# Fitting a minibinder to a DUF4286 protein

The starting design is an 80-residue minibinder that sits against a strand and a helix of its target, a DUF4286 domain-containing protein from an Acidobacteriota bacterium.

Target sequence: MLVYEVTVCLQYADEEAFRGFMTEAHIPDIVATGCFDQVSFQRLGEKHFRTQYQALHQEDLDRYLTQHAPQFREDFLKHFPGETEVERQVWTIEQSWS

Starting design: GIEVIPKGKSKDLTEGVLLFYFFLNYDGKEYFVEAFRAIEPDEDGEHEYSFEFADEELLSEEVIEEAEELIEEQVEEELN

Predicted structure:
Amino acid sequence: MLVYEVTVCLQYADEEAFRGFMTEAHIPDIVATGCFDQVSFQRLGEKHFRTQYQALHQEDLDRYLTQHAPQFREDFLKHFPGETEVERQVWTIEQSWS
Amino acid sequence: GIEVIPKGKSKDLTEGVLLFYFFLNYDGKEYFVEAFRAIEPDEDGEHEYSFEFADEELLSEEVIEEAEELIEEQVEEELN
Repeated sequence: MLVYEVTVCLQYADEEAFRGFMTEAHIPDIVATGCFDQVSFQRLGEKHFRTQYQALHQEDLDRYLTQHAPQFREDFLKHFPGETEVERQVWTIEQSWS
Repeated sequence: GIEVIPKGKSKDLTEGVLLFYFFLNYDGKEYFVEAFRAIEPDEDGEHEYSFEFADEELLSEEVIEEAEELIEEQVEEELN
């Protein structure tokens, strides 16, 4: 089980416009790919957001990254050209408790 | 002619690359380009680049090579 983590710091983007785009279009469309079983959108403070996309298997994450991610990145950049700083990383879940 | 327009950047800590995003304007059409620059230099102190072009099959090798060269120049200038 893996978590694909994308952190976004807003430089020039309007925070309300970003939040609206992420919650109403971008993230829902990513969820619709069926590659992830859980997604959360989080805020650290002003202009600092994180989305964590949980994939059950490496194959699901690989499918997202090869078949879907470039188009979603292109769409994001058309909405916020040069207005954000982004970091990405992948976590492997070693163990979970519930 | 060929024009490359920067559109953003990101860092991928898992792949160990900086990503730079460009749109290539060529022959009336826009192509999304992702440039991947290794964060760690190689043995010669050079940072390896690789590229992904949307709709690459519509572009000649000459156009691709020219775009890559222009993008590398712009990225190195920004990081300088």

All structures and binding outcomes here come from computation, not from measurement.

The binder's first strand and the following loop run along the target strand. Binder Lys7, Lys11 and Leu13 form backbone hydrogen bonds with target Gly82, Val86 and Arg88, while binder Thr14 meets target Val90. From the binder's second and third strands, Tyr21, Phe23 and Phe32 lie against the target helix, where binder Glu30 and Glu34 form salt bridges with target Lys78 and Arg73, respectively.

Each variant mutates the template, meaning the best binder so far.

## The first strand and its neighbours

S10A is predicted to stabilize the complex. Ser10, on the binder's first strand, rests against target Val86 and hydrogen-bonds to target Arg88. Alanine gives up that bond but keeps the valine contact, suggesting that a small nonpolar group suits this spot better than a hydroxyl. S10A joins the template.

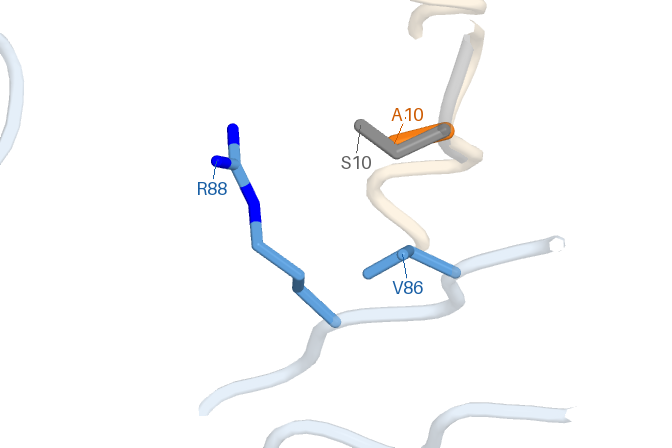
S10A beside target Val86 and Arg88, with the old side chain gray, the new one orange and target residues blue. In every panel, a dashed line is a polar contact in that particular model; only those that persist from model to model count as bonds in the text.

K11D+F23W comes out far behind in the prediction. Binder Lys11 pairs its backbone with target Val86 and Arg88, and binder Phe23 leans on target Glu74 and Lys78. The variant cannot be placed reliably. Aspartate is a poor strand former and tryptophan may crowd the helix, so either could be responsible.

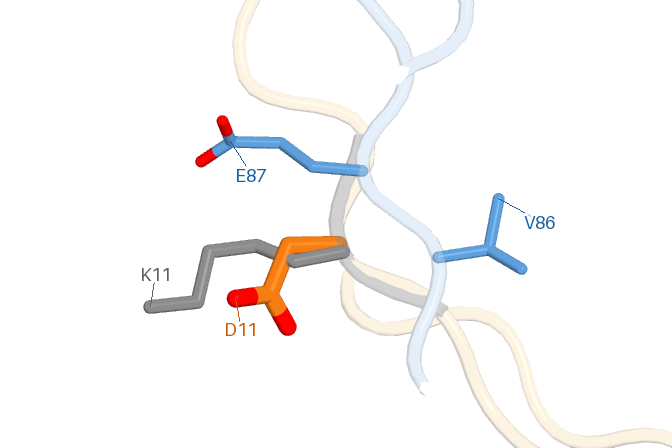
K11D with target Val86 and Glu87.

G8S+A10I+K11H is predicted to destabilize the complex greatly. In the template's first strand, Gly8 grazes target Leu77, Ala10 touches target Val86 and Lys11 supplies backbone pairing. Larger side chains at positions 8 and 10 might push the strands apart, but there is no dependable structure to confirm this.

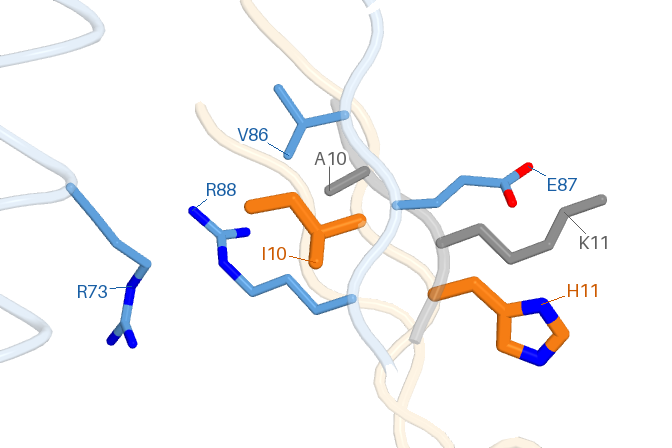
A10I+K11H near target Arg73, Val86, Glu87 and Arg88.

With D12I+T14E, the design falls far behind in the prediction. Binder Asp12 only brushes target Arg88, whereas binder Thr14 nestles against target Val90 and hydrogen-bonds to its backbone. The new contacts are uncertain, though a long, charged glutamate seems a poor substitute for that short hydroxyl-bearing side chain.

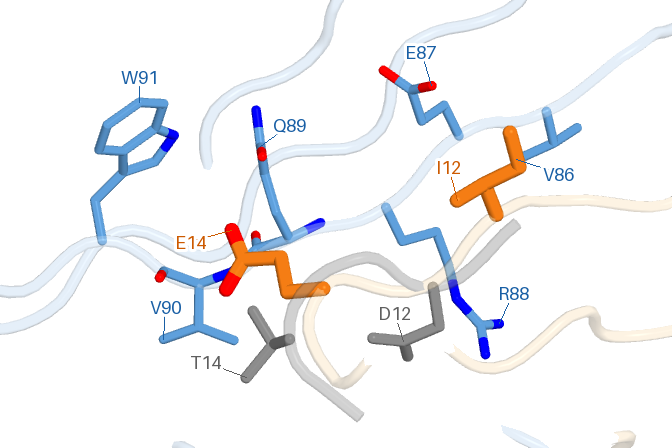
D12I+T14E laid onto the template's pose, along target Val86 to Trp91.

D12I+T14E+Y21N is also predicted to destabilize the complex severely. The additional mutation removes the binder's Tyr21 ring, which lies on target Arg73 and Leu77 and hydrogen-bonds to target Arg88. No trustworthy arrangement emerges, and because the other two mutations already fare so poorly, the effect of asparagine cannot be read.

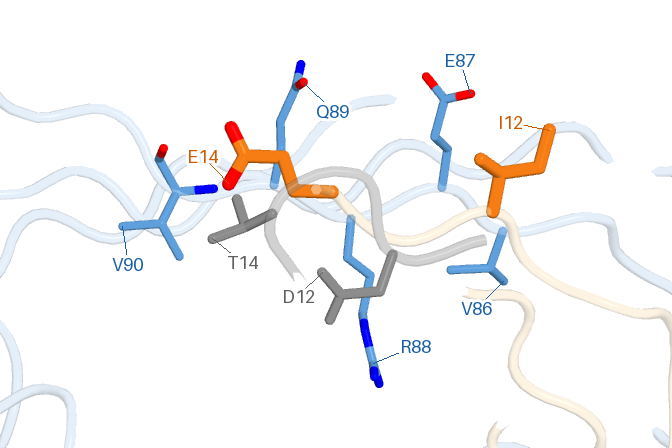
D12I+T14E from this variant, overlaid on the template's pose beside target Val86 to Val90.

G8A+K9W+A10L comes out behind in the prediction. Binder Gly8 and Lys9 have only glancing contact with target Leu77 and Val86, respectively, and binder Ala10 sits against that valine. All three replacements add bulk, which may hinder strand pairing, although the variant's position is too uncertain to tell.

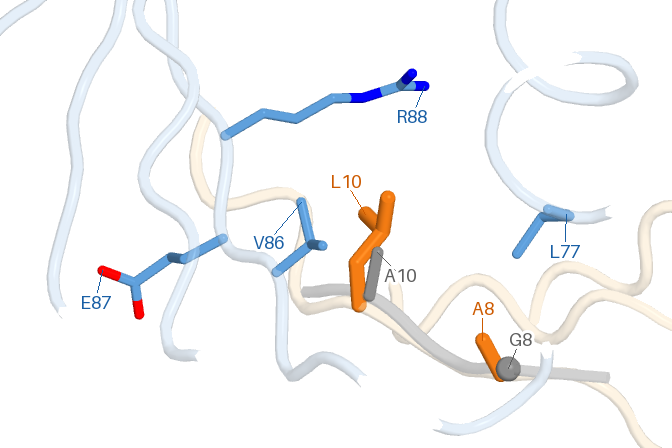
G8A+A10L with target Leu77, Val86, Glu87 and Arg88.

## The rings facing the target helix

For L13E+F32Y, the prediction is a strongly destabilized complex. Binder Leu13 lies across target Glu87 and Gln89, and binder Phe32 covers target Arg73, Glu74 and Leu77. Glutamate could be repelled by target Glu87, and tyrosine could bury an unpaired hydroxyl. Without a reliable placement, both explanations remain conjecture.

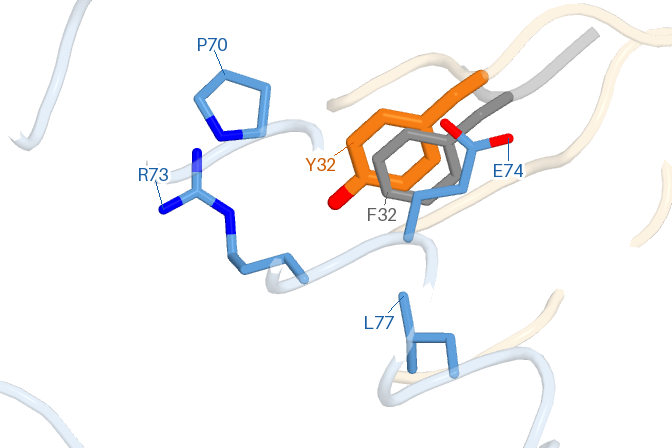
F32Y against target Pro70, Arg73, Glu74 and Leu77.

D12N+Y21F ends up behind the template in the prediction. Binder Phe21 retains the ring contacts with target Arg73 and Leu77 but cannot hydrogen-bond to target Arg88. Binder Asn12 skims that arginine as aspartate does, though without the negative charge. The lost hydrogen bond is a plausible cause, but the lost charge may contribute.

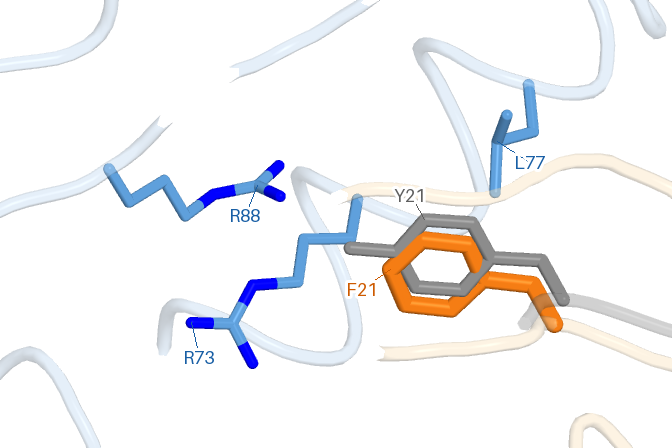
Y21F among target Arg73, Leu77 and Arg88.

## The edges of the interface

K7V+T14S+A54S comes out ahead in the prediction. Binder Val7 keeps lysine's backbone bond to target Gly82 and adds nonpolar contact with target Leu77 and Pro81. Binder Ser14 preserves threonine's interactions with target Val90, and loop position 54 has no lasting target contact either way. Meanwhile, binder Phe23 loses touch with target Glu74. Valine, which favors strands, offers the likeliest explanation, although it is not tested alone. All three mutations are carried forward.

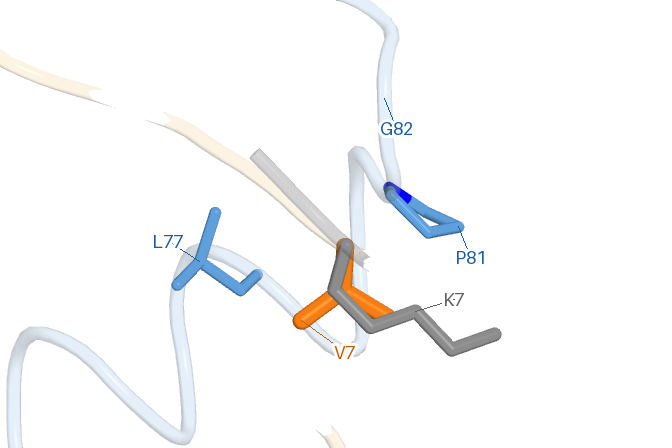
K7V beside target Leu77, Pro81 and Gly82.

L19A+Q74M is predicted to stabilize the complex substantially. Position 19, on the binder's second strand, scarcely reaches target Arg88 before or after, and position 74, in the binder's helix, makes no persistent target contact. Their own contacts therefore do not explain the gain. Binder Asp12, however, now forms a salt bridge with target Arg88, perhaps because the smaller Ala19 leaves room for it. Both mutations enter the template.

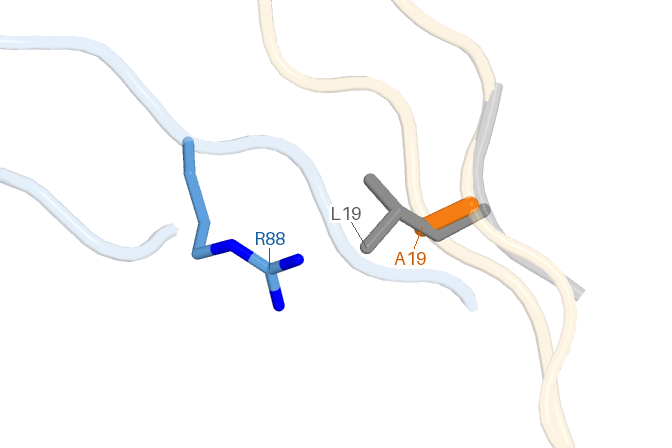
L19A next to target Arg88.

## Around target Arg88 and along the paired strands

A10Q is predicted to destabilize the complex. Binder Gln10 keeps the contact with target Val86 and adds a hydrogen bond to target Arg88, while binder Lys11 and Asp12 gain packing against target Glu87 and Arg88. These added contacts do not account for a loss. As with serine, a polar group here may cost more to strip of water than its hydrogen bond repays.

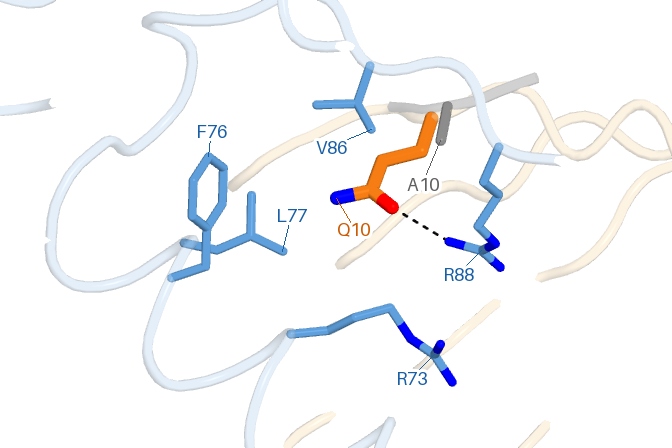
A10Q with target Arg73, Phe76, Leu77, Val86 and Arg88.

D12Y lands far behind in the prediction. Tyrosine cannot reproduce the salt bridge between binder Asp12 and target Arg88, and the variant finds no convincing position on the target. This single mutation suggests that the site needs aspartate's charge, its small size, or both.

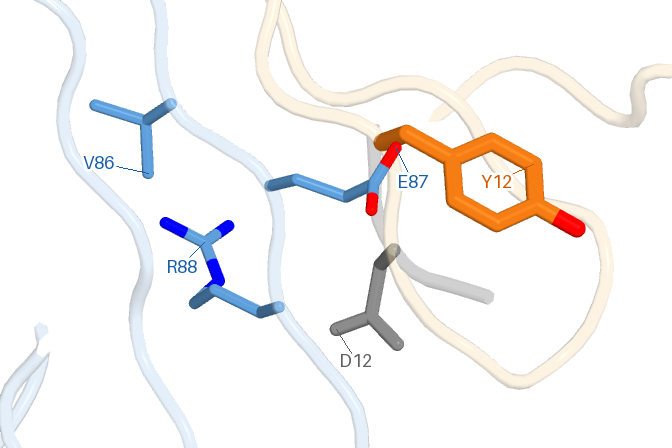
D12Y superimposed on the template's pose, with target Val86, Glu87 and Arg88.

V7W+F23Q is expected to destabilize the complex. Binder Trp7 still bonds to target Gly82 and touches Leu77, but trades target Pro81 for Glu74 and Lys78. Binder Gln23 loses phenylalanine's contact with that lysine. Binder Glu30 also loses its salt bridge to it, while escaping the like charge of target Glu74. The disturbance around the lysine may outweigh what the larger ring adds.

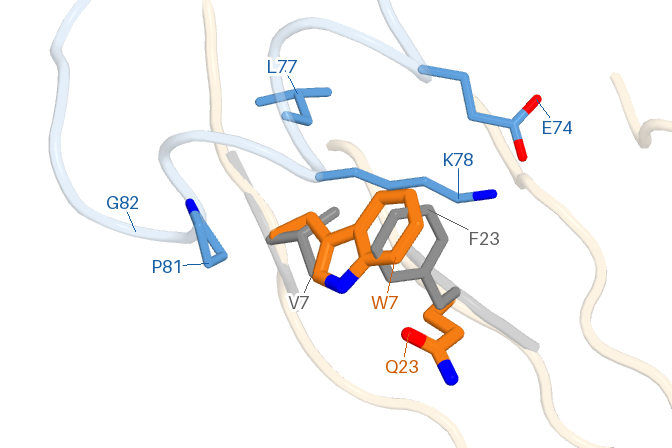
V7W+F23Q with target Glu74, Leu77, Lys78, Pro81 and Gly82.

The prediction puts K9R+A10L+F23S far behind. Binder Arg9 stays marginal, Leu10 reaches target Arg88 as well as Val86, and binder Ser23 lets go of target Lys78. Binder Lys11 gains a salt bridge with target Glu87, yet binder Val7 and Ser14 both lose their packing. A bulky leucine in the middle may loosen both ends of this segment, though the missing ring could also matter.

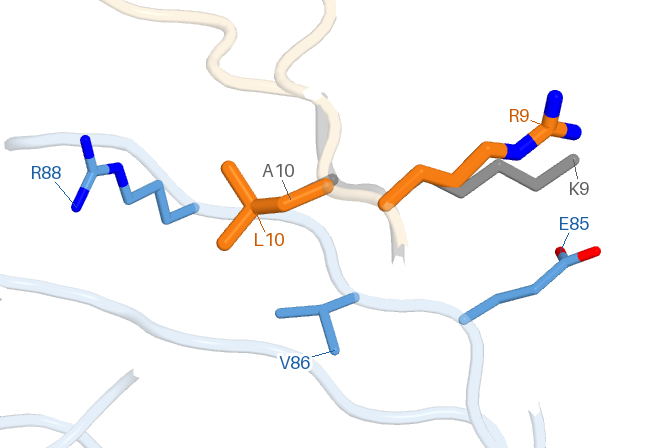
K9R+A10L beside target Glu85, Val86 and Arg88.

K9R+L13Y comes out about level in the prediction, so the template stays. Binder Arg9, like lysine, merely grazes target Val86. Binder Tyr13 keeps leucine's backbone bond to target Arg88 and its packing against target Glu87 and Gln89, and adds a hydrogen bond to that glutamate. The salt bridge from binder Asp12 disappears, possibly cancelling the gain.

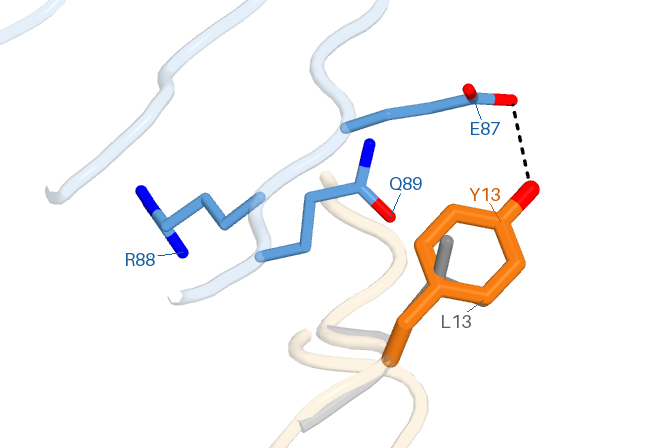
L13Y with target Glu87, Arg88 and Gln89.

A10L+S14G is predicted to destabilize the complex sharply. Leucine replaces the small binder Ala10 beside target Val86, and glycine removes the binder's Ser14 side chain at target Val90. Crowding and a more flexible loop are both plausible, but the variant's contacts cannot be assigned with confidence.

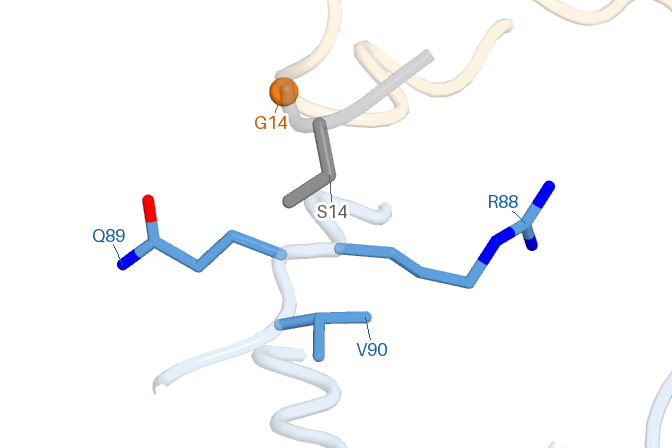
S14G laid onto the template's pose, near target Arg88, Gln89 and Val90.

## The interface as a whole

The best design carries K7V+S10A+T14S+L19A+A54S+Q74M. It comes out far ahead of the starting design in the prediction, with a confidently modelled interface.

Final design: GIEVIPVGKAKDLSEGVLAFYFFLNYDGKEYFVEAFRAIEPDEDGEHEYSFEFSDEELLSEEVIEEAEELIEEMVEEELN

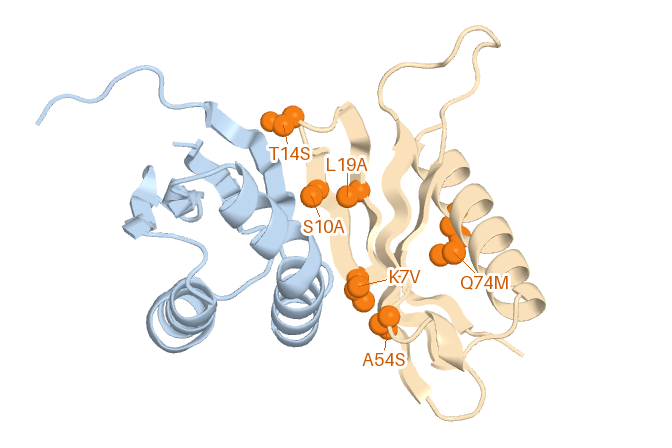
The final complex, with the target pale blue, the binder pale orange and side chains that differ from the start as orange spheres.

The predictions favor a binder that pairs its backbone with the target through positions 7, 11 and 13. Along this stretch they favor a compact nonpolar residue at 7 for target Leu77 and Pro81, alanine at 10 for target Val86, and aspartate at 12 for target Arg88. Leucine or tyrosine appears acceptable at 13, as does serine or threonine at 14 beside target Val90.

Against the target helix, the favored designs keep binder Tyr21, Phe23 and Phe32, with binder Glu30 and Glu34 matching the nearby positive charges. Binder Ala19 and Met74 are favored as a pair, probably for indirect reasons.

The predictions argue most directly against polar side chains at 10 and tyrosine at 12. Combined mutations also caution against bulk at 10, acidic residues at 11, 13 or 14, and removing the rings that face the helix.